Reading the interface between an antibody Fv and NapD

The starting design is an antibody Fv set against the chaperone NapD from unclassified Desulfobacteraceae. Every structure and binding outcome here is computed, and none is measured.

Target: MPIGGFVVNAQPEFVNEVAGELSDIDDVEVYGFDEKGNIVAVIDSESSTIMEAQVKKIEGLDSVLTVGVAYLHAEDEVEKIENGELVIDNPFQNRKKH

Starting design: VH: EVQLQESGPSLVKPSQTLSLTCSVTGDSIAYQQWSWIRKFPGNKLEYMGYITFSGSAVYHPSLKSRISITRDTSKNQHYLQLSSVTTEDTATYYCANIFQAYWGEGTLVTVSA VL: DIVLTQSPATLSVTPGDSVSLSCRASQSVSKVLHWYQQKSHESPRLLIKYTKKLISGIPSRFSGSGSGTDFTLSINSVETEDFGMYFCQQMKSLPYTFGGGTKLEIK

Co-folded model of the target and the binder:
């Protein structure tokens, strides 16, 4: 089950509204925002395909400028670690256990 | 289990600086947003401000000239300083993380000569 | 400042009743409206964020609705543990403000 941490950059005057729109999207949790329009969001989805769909939905929001990846852990990404690339530490690992 | 605990003096004299610490256990304060809220006598709540995931702070405009919210991620603490206090700053002070729904127990601070 | 007006100020009910608490904003807050419960001698407890998103661990008998200036917290079949103060809060624009509260009490 992939988990990704994202920085969603929105137009600053709409950052609070965009955070609310993100909170309505399945598998998306908002962790906070700043006055520059940056929103920290975590996506914990059933598959990488679902995660990509959620990212595209976020990118499609009117006031969203960019979506950057801060952390990504997926089972298919784990299998590629053998090439000497490491999955970066998951700063959100303590939050997604239910 | 995540716990937030406010600490600091319960009595402060007018014109002094009120300083409070929020100690967080069970989770890292990094990458999250941490808030200070106070409740006045008479049950009026005021959102004082917060520190963002990047370490910058956002304040209630009426407090901006005398408030400071900071953090120390190595100690897992965040802090409130309120300068030039008056008796109107008497309140119960809470630290919180609104998005994760964590709240401290609150600490009563009385401003009195 | 955006003023949030909560009504009624006090709501007296019997356990099992269903109730609605109103929060009206002096100008639009879009959907950036949160609901809190506070019982005597306790810290505020976030129930609902962004109008309708139920916080993990909060019973499903709580729900929220509304948009813009008119918001409602609903409690289906009030339980004895639900008595206490309820506050709405907007985070659309600074200063972020709270309503004056509604006291839910046993009839």
């Amino acid at each position: 089950m992939p988990i990704g941490g994202f920085v969603v950059n929105a137009q600053p005057e709409f950052v609070n509204e965009v955070a609310g729109e993100l909170s309505d999207i399945d598998d998306v949790e908002v962790y906070g925002f700043d006055e520059k329009g940056n929103i920290v969001a975590v996506i914990d989805s059933e598959s990488s395909t679902i995660m990509e769909a959620q990212v595209k939905k976020i990118e499609g929001l009117d006031s969203v400028l960019t979506v950057g990846v801060a952390y990504l852990h997926a089972e298919d990404e784990v299998e590629k670690i053998e090439n000497g690339e490491l999955v970066i530490d998951n700063p959100f690992q303590n939050r997604k256990k239910h | 289990e995540v716990q937030l605990q406010e600490s600091g003096p319960s009595l402060v004299k007018p014109s002094q600086t009120l300083s409070l610490t929020c100690s967080v256990t069970g989770d890292s304060i990094a990458y999250q947003q941490w808030s200070w809220i106070r409740k006045f006598p008479g049950n009026k709540l005021e959102y004082m401000g917060y520190i963002t995931f990047s370490g910058s702070a956002v304040y209630h405009p009426s407090l901006k000239s005398r408030i400071s919210i900071t953090r120390d991620t190595s100690k897992n603490q965040h802090y409130l300083q309120l300068s030039s206090v008056t008796t109107e700053d008497t309140a119960t002070y809470y630290c919180a993380n609104i998005f994760q729904a964590y709240w401290g127990e609150g600490t009563l601070v009385t401003v009195s000569a | 400042d955006i003023v949030l007006t909560q009504s009624p100020a006090t709501l007296s009910v019997t356990p099992g009743d269903s109730v609605s608490l109103s929060c009206r904003a002096s100008q639009s807050v879009s959907k950036v409206l949160h609901w809190y419960q506070q019982k005597s001698h306790e810290s505020p407890r976030l129930l609902i964020k962004y109008t309708k998103k139920l916080i993990s661990g909060i019973p499903s008998r709580f729900s929220g609705s509304g948009s813009g200036t008119d918001f409602t917290l609903s409690i289906n079949s009030v339980e004895t543990e639900d008595f206490g103060m309820y506050f709405c809060q907007q985070m659309k624009s600074l200063p972020y403000t709270f309503g004056g509260g509604t006291k839910l009490e046993i009839k």

Numbering runs sequentially along each chain. VH lies along a target strand: F99 covers target V30 to F33, Q33 hydrogen-bonds to the backbone of target F33, and F53 rests against target F33, D34, N38 and V40. VL meets a helix, with V32 against target N16 and E17, and Y50 against target A19, G20 and S23. VL K92 and K49 form salt bridges with target E17 and E29, respectively.

1. Q: Is VH S54→D, in CDR-H2, an upgrade? A: Yes, a predicted upgrade, and it becomes the current lead. Serine only grazes target D34, and aspartate puts a like charge beside it, so the local contact does not explain the gain. New hydrogen bonds from VH T52 and Q100 to the backbone of target F33 and V30 may be responsible, although VL K49 loses its salt bridge.

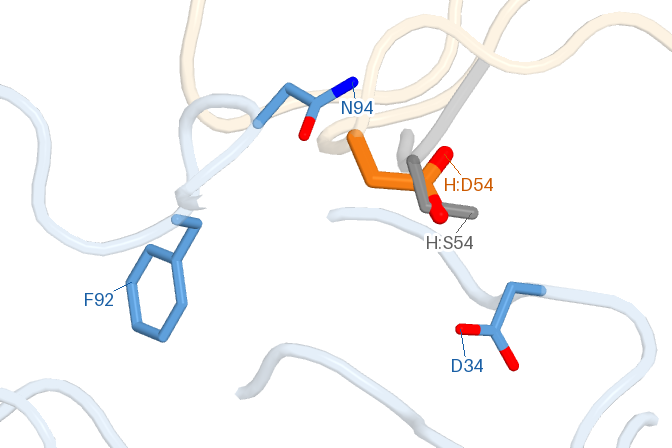
VH S54→D near target D34, F92 and N94, with the old side chain gray, the new one orange and target residues blue. The close-ups each come from a single predicted structure, whose polar contacts are dashed; the text goes by what most predictions agree on, which may be fewer bonds.

2. Q: Would VH D54→F be preferred over the current lead for engaging the target? A: No, the lead is predicted to bind better. Phenylalanine removes the like charge and leans on target N38, but the bonds from VH T52 and Q100 to the strand disappear, which may outweigh that relief.

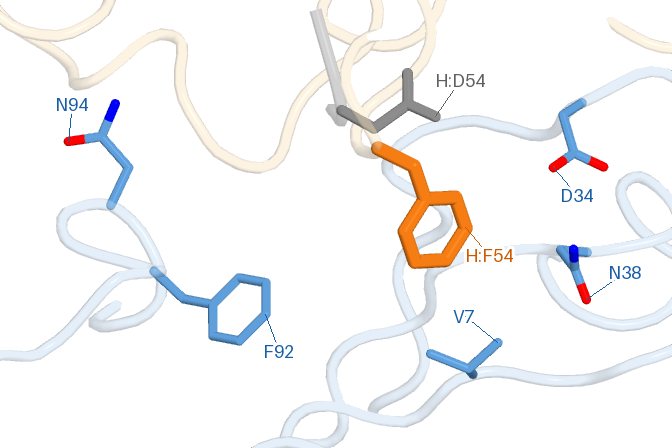
VH D54→F with target D34, N38 and F92.

3. Q: Does the smaller swap VH D54→T bring stronger binding? A: No, modelled binding weakens. Threonine only brushes target D34, and VH T52 again loses its bond to target F33. Of the residues tried here, only aspartate comes with that bond, suggesting that it helps seat the loop.

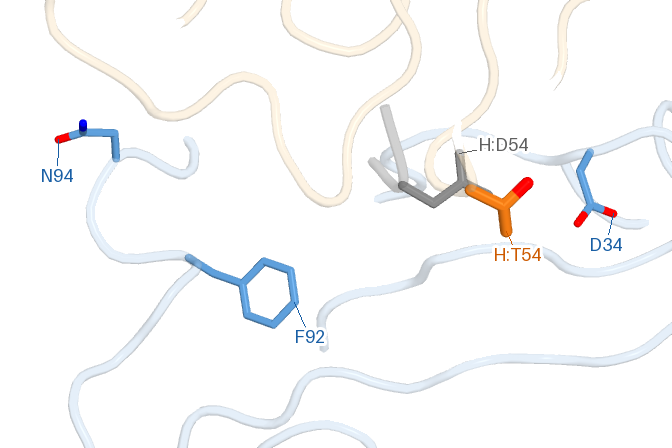
VH D54→T with target D34, F92 and N94.

4. Q: Is VH Q32→M, in CDR-H1, worth synthesizing for tighter binding? A: Probably not; predicted binding looks unchanged. Both long, flexible side chains lie against target Y31, so the glutamine amide appears dispensable.

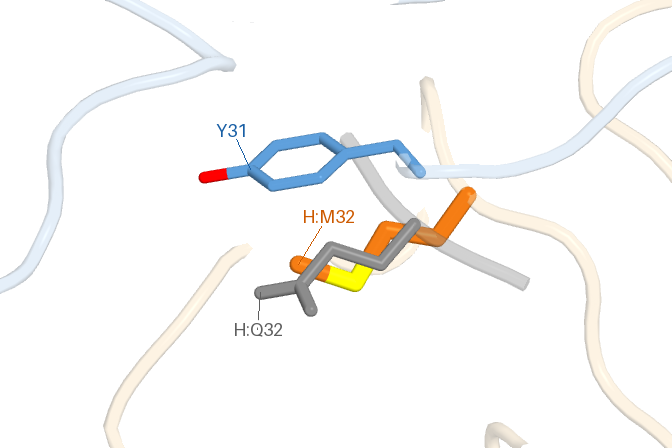
VH Q32→M beside target Y31.

5. Q: If VH Q100→G, in CDR-H3, were built, would it beat the current lead? A: Probably not; it is predicted to fall far short. Glutamine bonds to the backbone of target V30, whereas glycine makes no lasting contact. The pose shifts, and VH Q33 and T52 lose bonds to target Y31 and F33. A missing anchor and a floppier loop could both contribute.

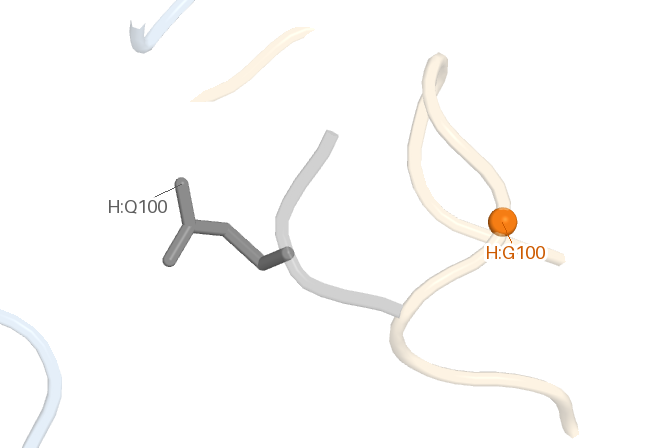
VH Q100→G, with the old binder laid onto the new pose and no target residue near enough to draw.

6. Q: Is VH Q32→K an upgrade? A: Yes, a computed upgrade, and it is carried forward. Lysine keeps the contact with target Y31, while VH Y50 and VL Y96 gain hydrogen bonds to target E35. Since neutral methionine brings no gain, the positive charge plausibly suits this acidic surface.

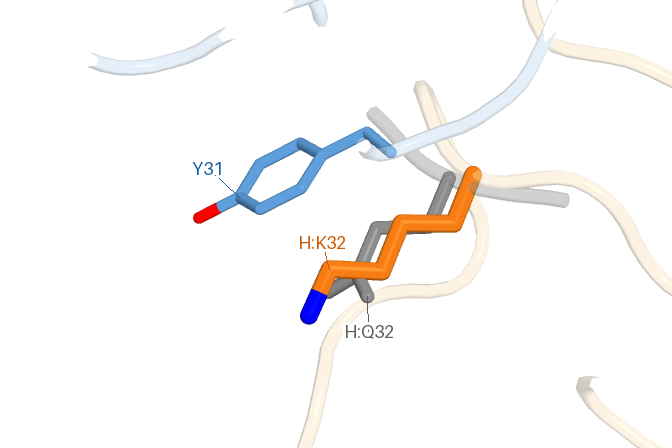
VH Q32→K beside target Y31.

7. Q: Would VH F53→I, in CDR-H2, be preferred over the current lead? A: No, the prediction favors the lead. The phenyl ring spans target G32, F33, D34, N38 and V40, but isoleucine reaches only V40, and VH T52 and Q100 lose their backbone partners. A greasy side chain is apparently not enough without the ring's breadth.

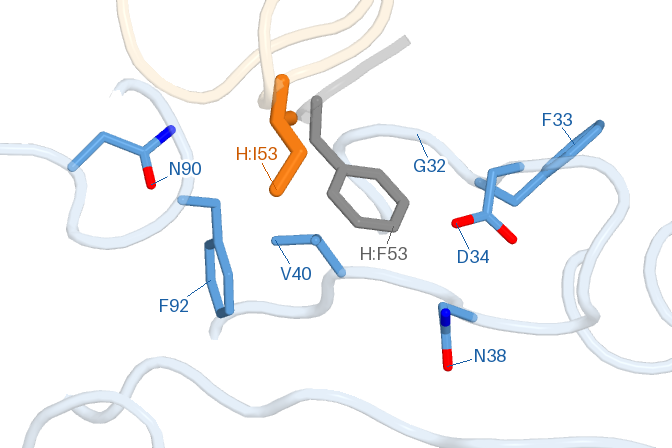
VH F53→I with target G32, F33, D34, N38 and V40.

8. Q: Does VH Y50→D, in CDR-H2, strengthen binding? A: No; modelled binding matches the current lead. The short aspartate gives up tyrosine's hydrogen bond to target E35. New contacts may compensate, including a salt bridge between VH K32 and target E29.

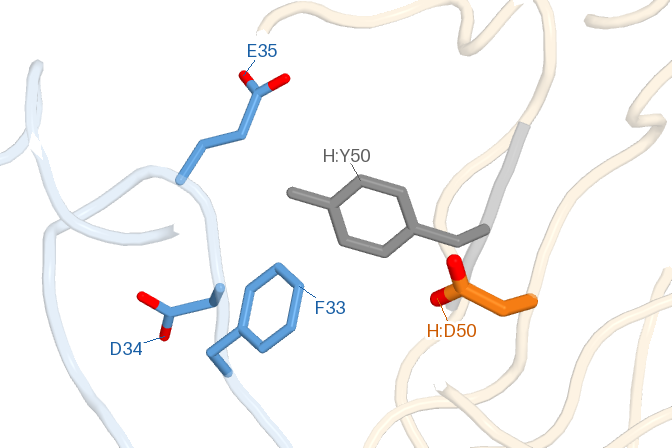
VH Y50→D with target F33, D34 and E35.

9. Q: Is VL Y96→R, in CDR-L3, worth making for a tighter grip? A: Probably not; computed binding stays about level. Tyrosine's bond to target E35 goes, and arginine merely skims target F33 without forming a salt bridge. A positive charge near an acid does not guarantee a pairing.

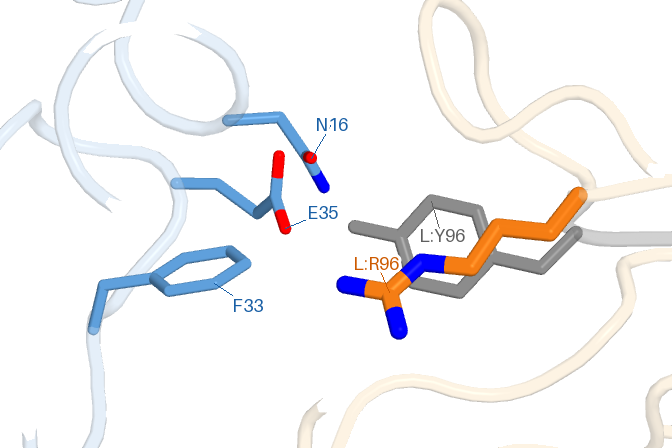
VL Y96→R with target N16, F33 and E35.

10. Q: Assuming VH F53→Q were built, would it beat the current lead? A: Probably not; it is expected to fall short. Glutamine leaves the ring's whole patch and only grazes target F92, while VH T52 loses its bond to target F33. As with isoleucine, the broad aromatic face seems to be missed.

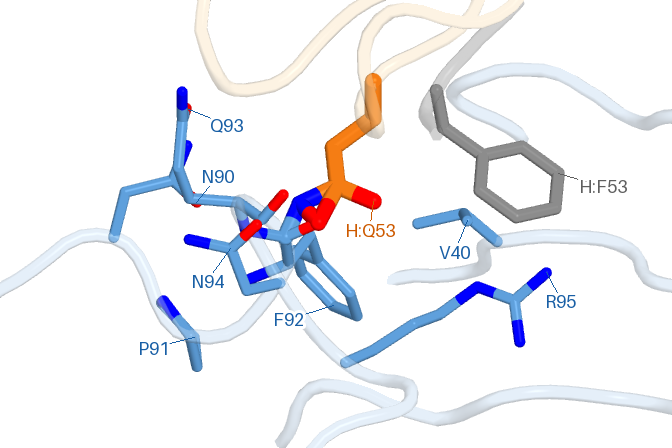
VH F53→Q with target V40, N90 and F92.

11. Q: Is VH T52→E, in CDR-H2, an upgrade? A: No, a predicted downgrade. Threonine's hydrogen bond to the backbone of target F33 gives way to a like charge near target E35. Glutamate cannot donate that bond and is probably repelled as well.

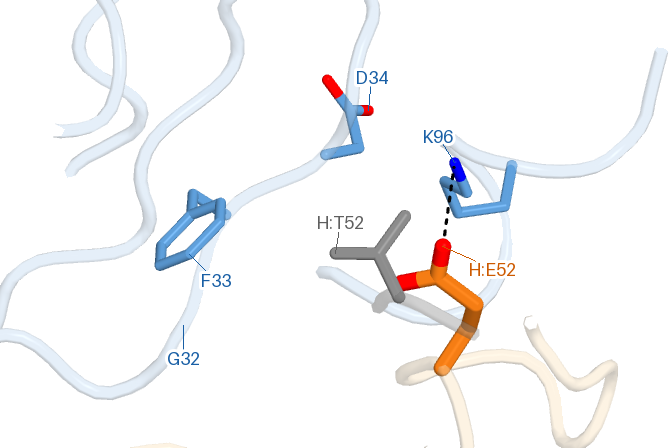
VH T52→E with target G32, F33 and D34.

12. Q: Would VH Y31→W, in CDR-H1, be preferred over the current lead? A: No; neither is predicted to bind better. Tyrosine touches target Y31, N90 and F92, while tryptophan settles against target V40, P91 and F92. It appears to trade one patch for an equivalent one.

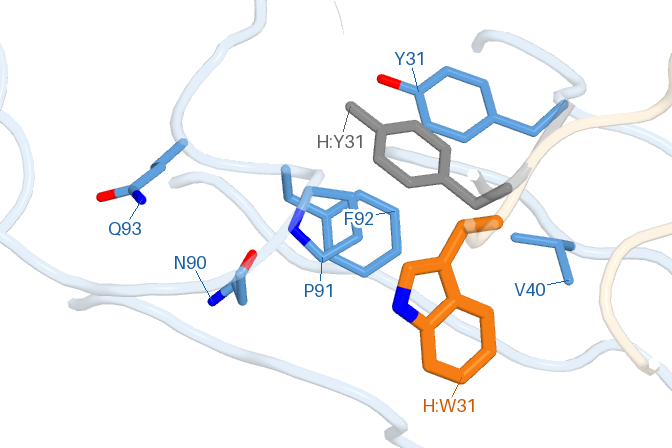
VH Y31→W with target Y31, V40, N90, P91 and F92.

13. Q: Does VH K32→L bring stronger binding? A: No, computed binding weakens. Leucine still meets target Y31, but the charge is gone and VL Y50 loses hold of target N16. With glutamine and methionine also behind lysine, charge is the likely advantage.

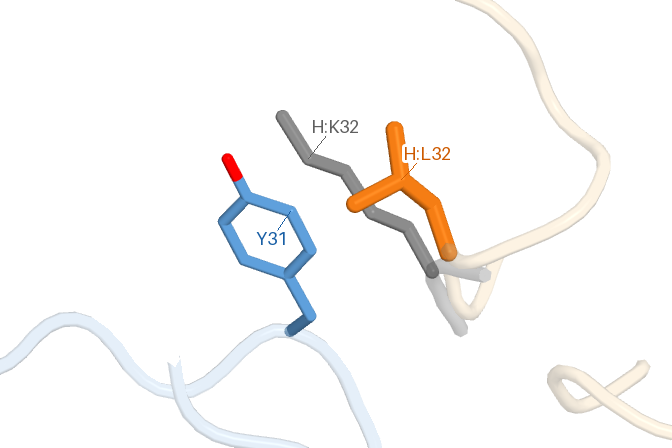
VH K32→L beside target Y31.

14. Q: Is VH Y31→M worth synthesizing for tighter binding? A: Probably not; the prediction is essentially unchanged. Methionine keeps tyrosine's partners and adds target P91. This site seems content with a bulky nonpolar surface, aromatic or not.

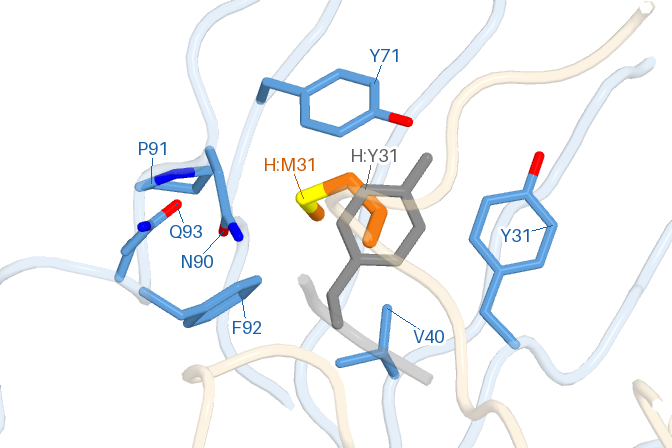
VH Y31→M with target Y31, N90, P91 and F92.

15. Q: If VH A57→T, in CDR-H2, were built, would it beat the current lead? A: Most likely yes, by the prediction, and it takes over as the lead. Neither residue holds a contact with the target, so the effect is presumably indirect. VH K32 gains a salt bridge with target E29 as VH Q100 loses a bond there, and VH I98 replaces VH F99 against target G32 and F33.

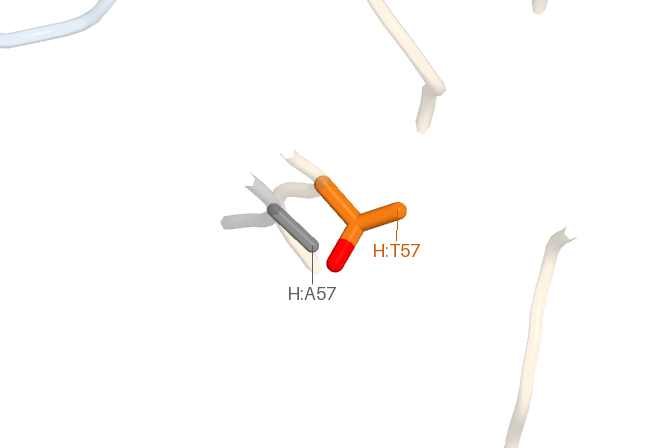
VH A57→T, with no target residue near enough to draw.

16. Q: Is VL V32→L, in CDR-L1, an upgrade? A: No, a modelled downgrade. Both residues sit against target N16 and E17, but VH K32 and Y50 lose their links to target E29 and E35. The extra bulk may nudge the whole Fv out of register.

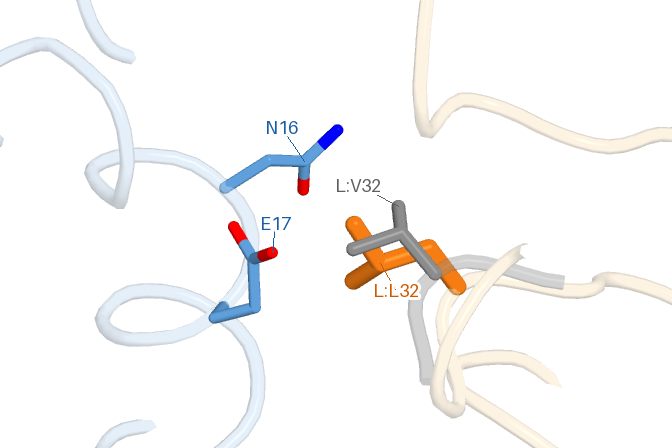
VL V32→L with target N16 and E17.

17. Q: Would VL Y50→F, in CDR-L2, be preferred over the current lead? A: No, the lead is expected to bind better. Without the hydroxyl, the bond to the backbone of target N16 is lost, and the ring lies against target A19, G20 and S23. The VH links to target E29 and E35 also go, suggesting that the hydroxyl helps position both chains.

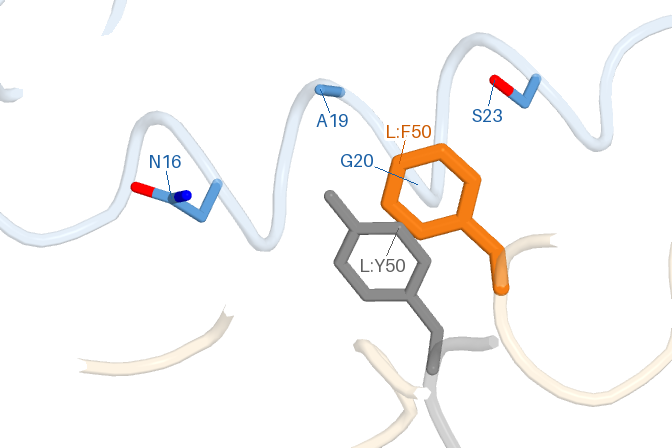
VL Y50→F with target N16, A19, G20 and S23.

The best design carries VH S54→D, Q32→K and A57→T. It has a confidently modelled interface and is predicted to bind far better than the start.

Final design: VH: EVQLQESGPSLVKPSQTLSLTCSVTGDSIAYKQWSWIRKFPGNKLEYMGYITFDGSTVYHPSLKSRISITRDTSKNQHYLQLSSVTTEDTATYYCANIFQAYWGEGTLVTVSA VL: DIVLTQSPATLSVTPGDSVSLSCRASQSVSKVLHWYQQKSHESPRLLIKYTKKLISGIPSRFSGSGSGTDFTLSINSVETEDFGMYFCQQMKSLPYTFGGGTKLEIK

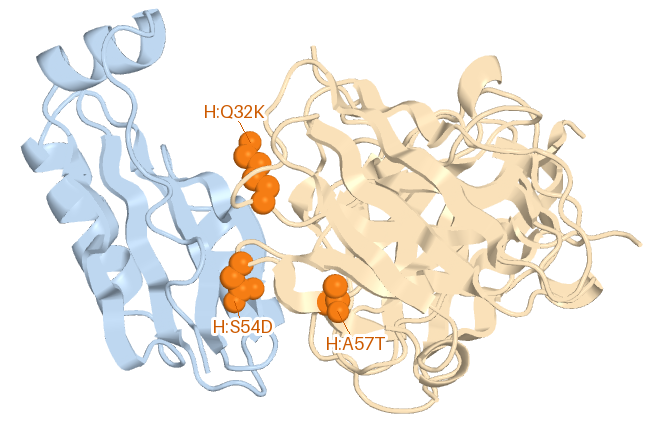
The final complex, with the target pale blue, the binder pale orange and side chains that differ from the start as orange spheres.

What does this target want? Along its strand, the predictions favor hydrogen bonds to the backbone from VH Q33 and T52, a broad ring at VH 53, and lysine at VH 32 within reach of target E29. At the helix they favor compact valine at VL 32 and tyrosine with its hydroxyl at VL 50, while VL K92 and K53 pair with target E17 and D24. Aspartate at VH 54 and threonine at VH 57 are favored too, probably for indirect reasons. VH 31 accepts several bulky side chains, and VH 50 and VL 96 each tolerate the swap tried.

The predictions disfavor glycine at VH 100 most strongly. They also argue against glutamate at VH 52, losing the ring at VH 53 or the charge at VH 32, and leucine at VL 32.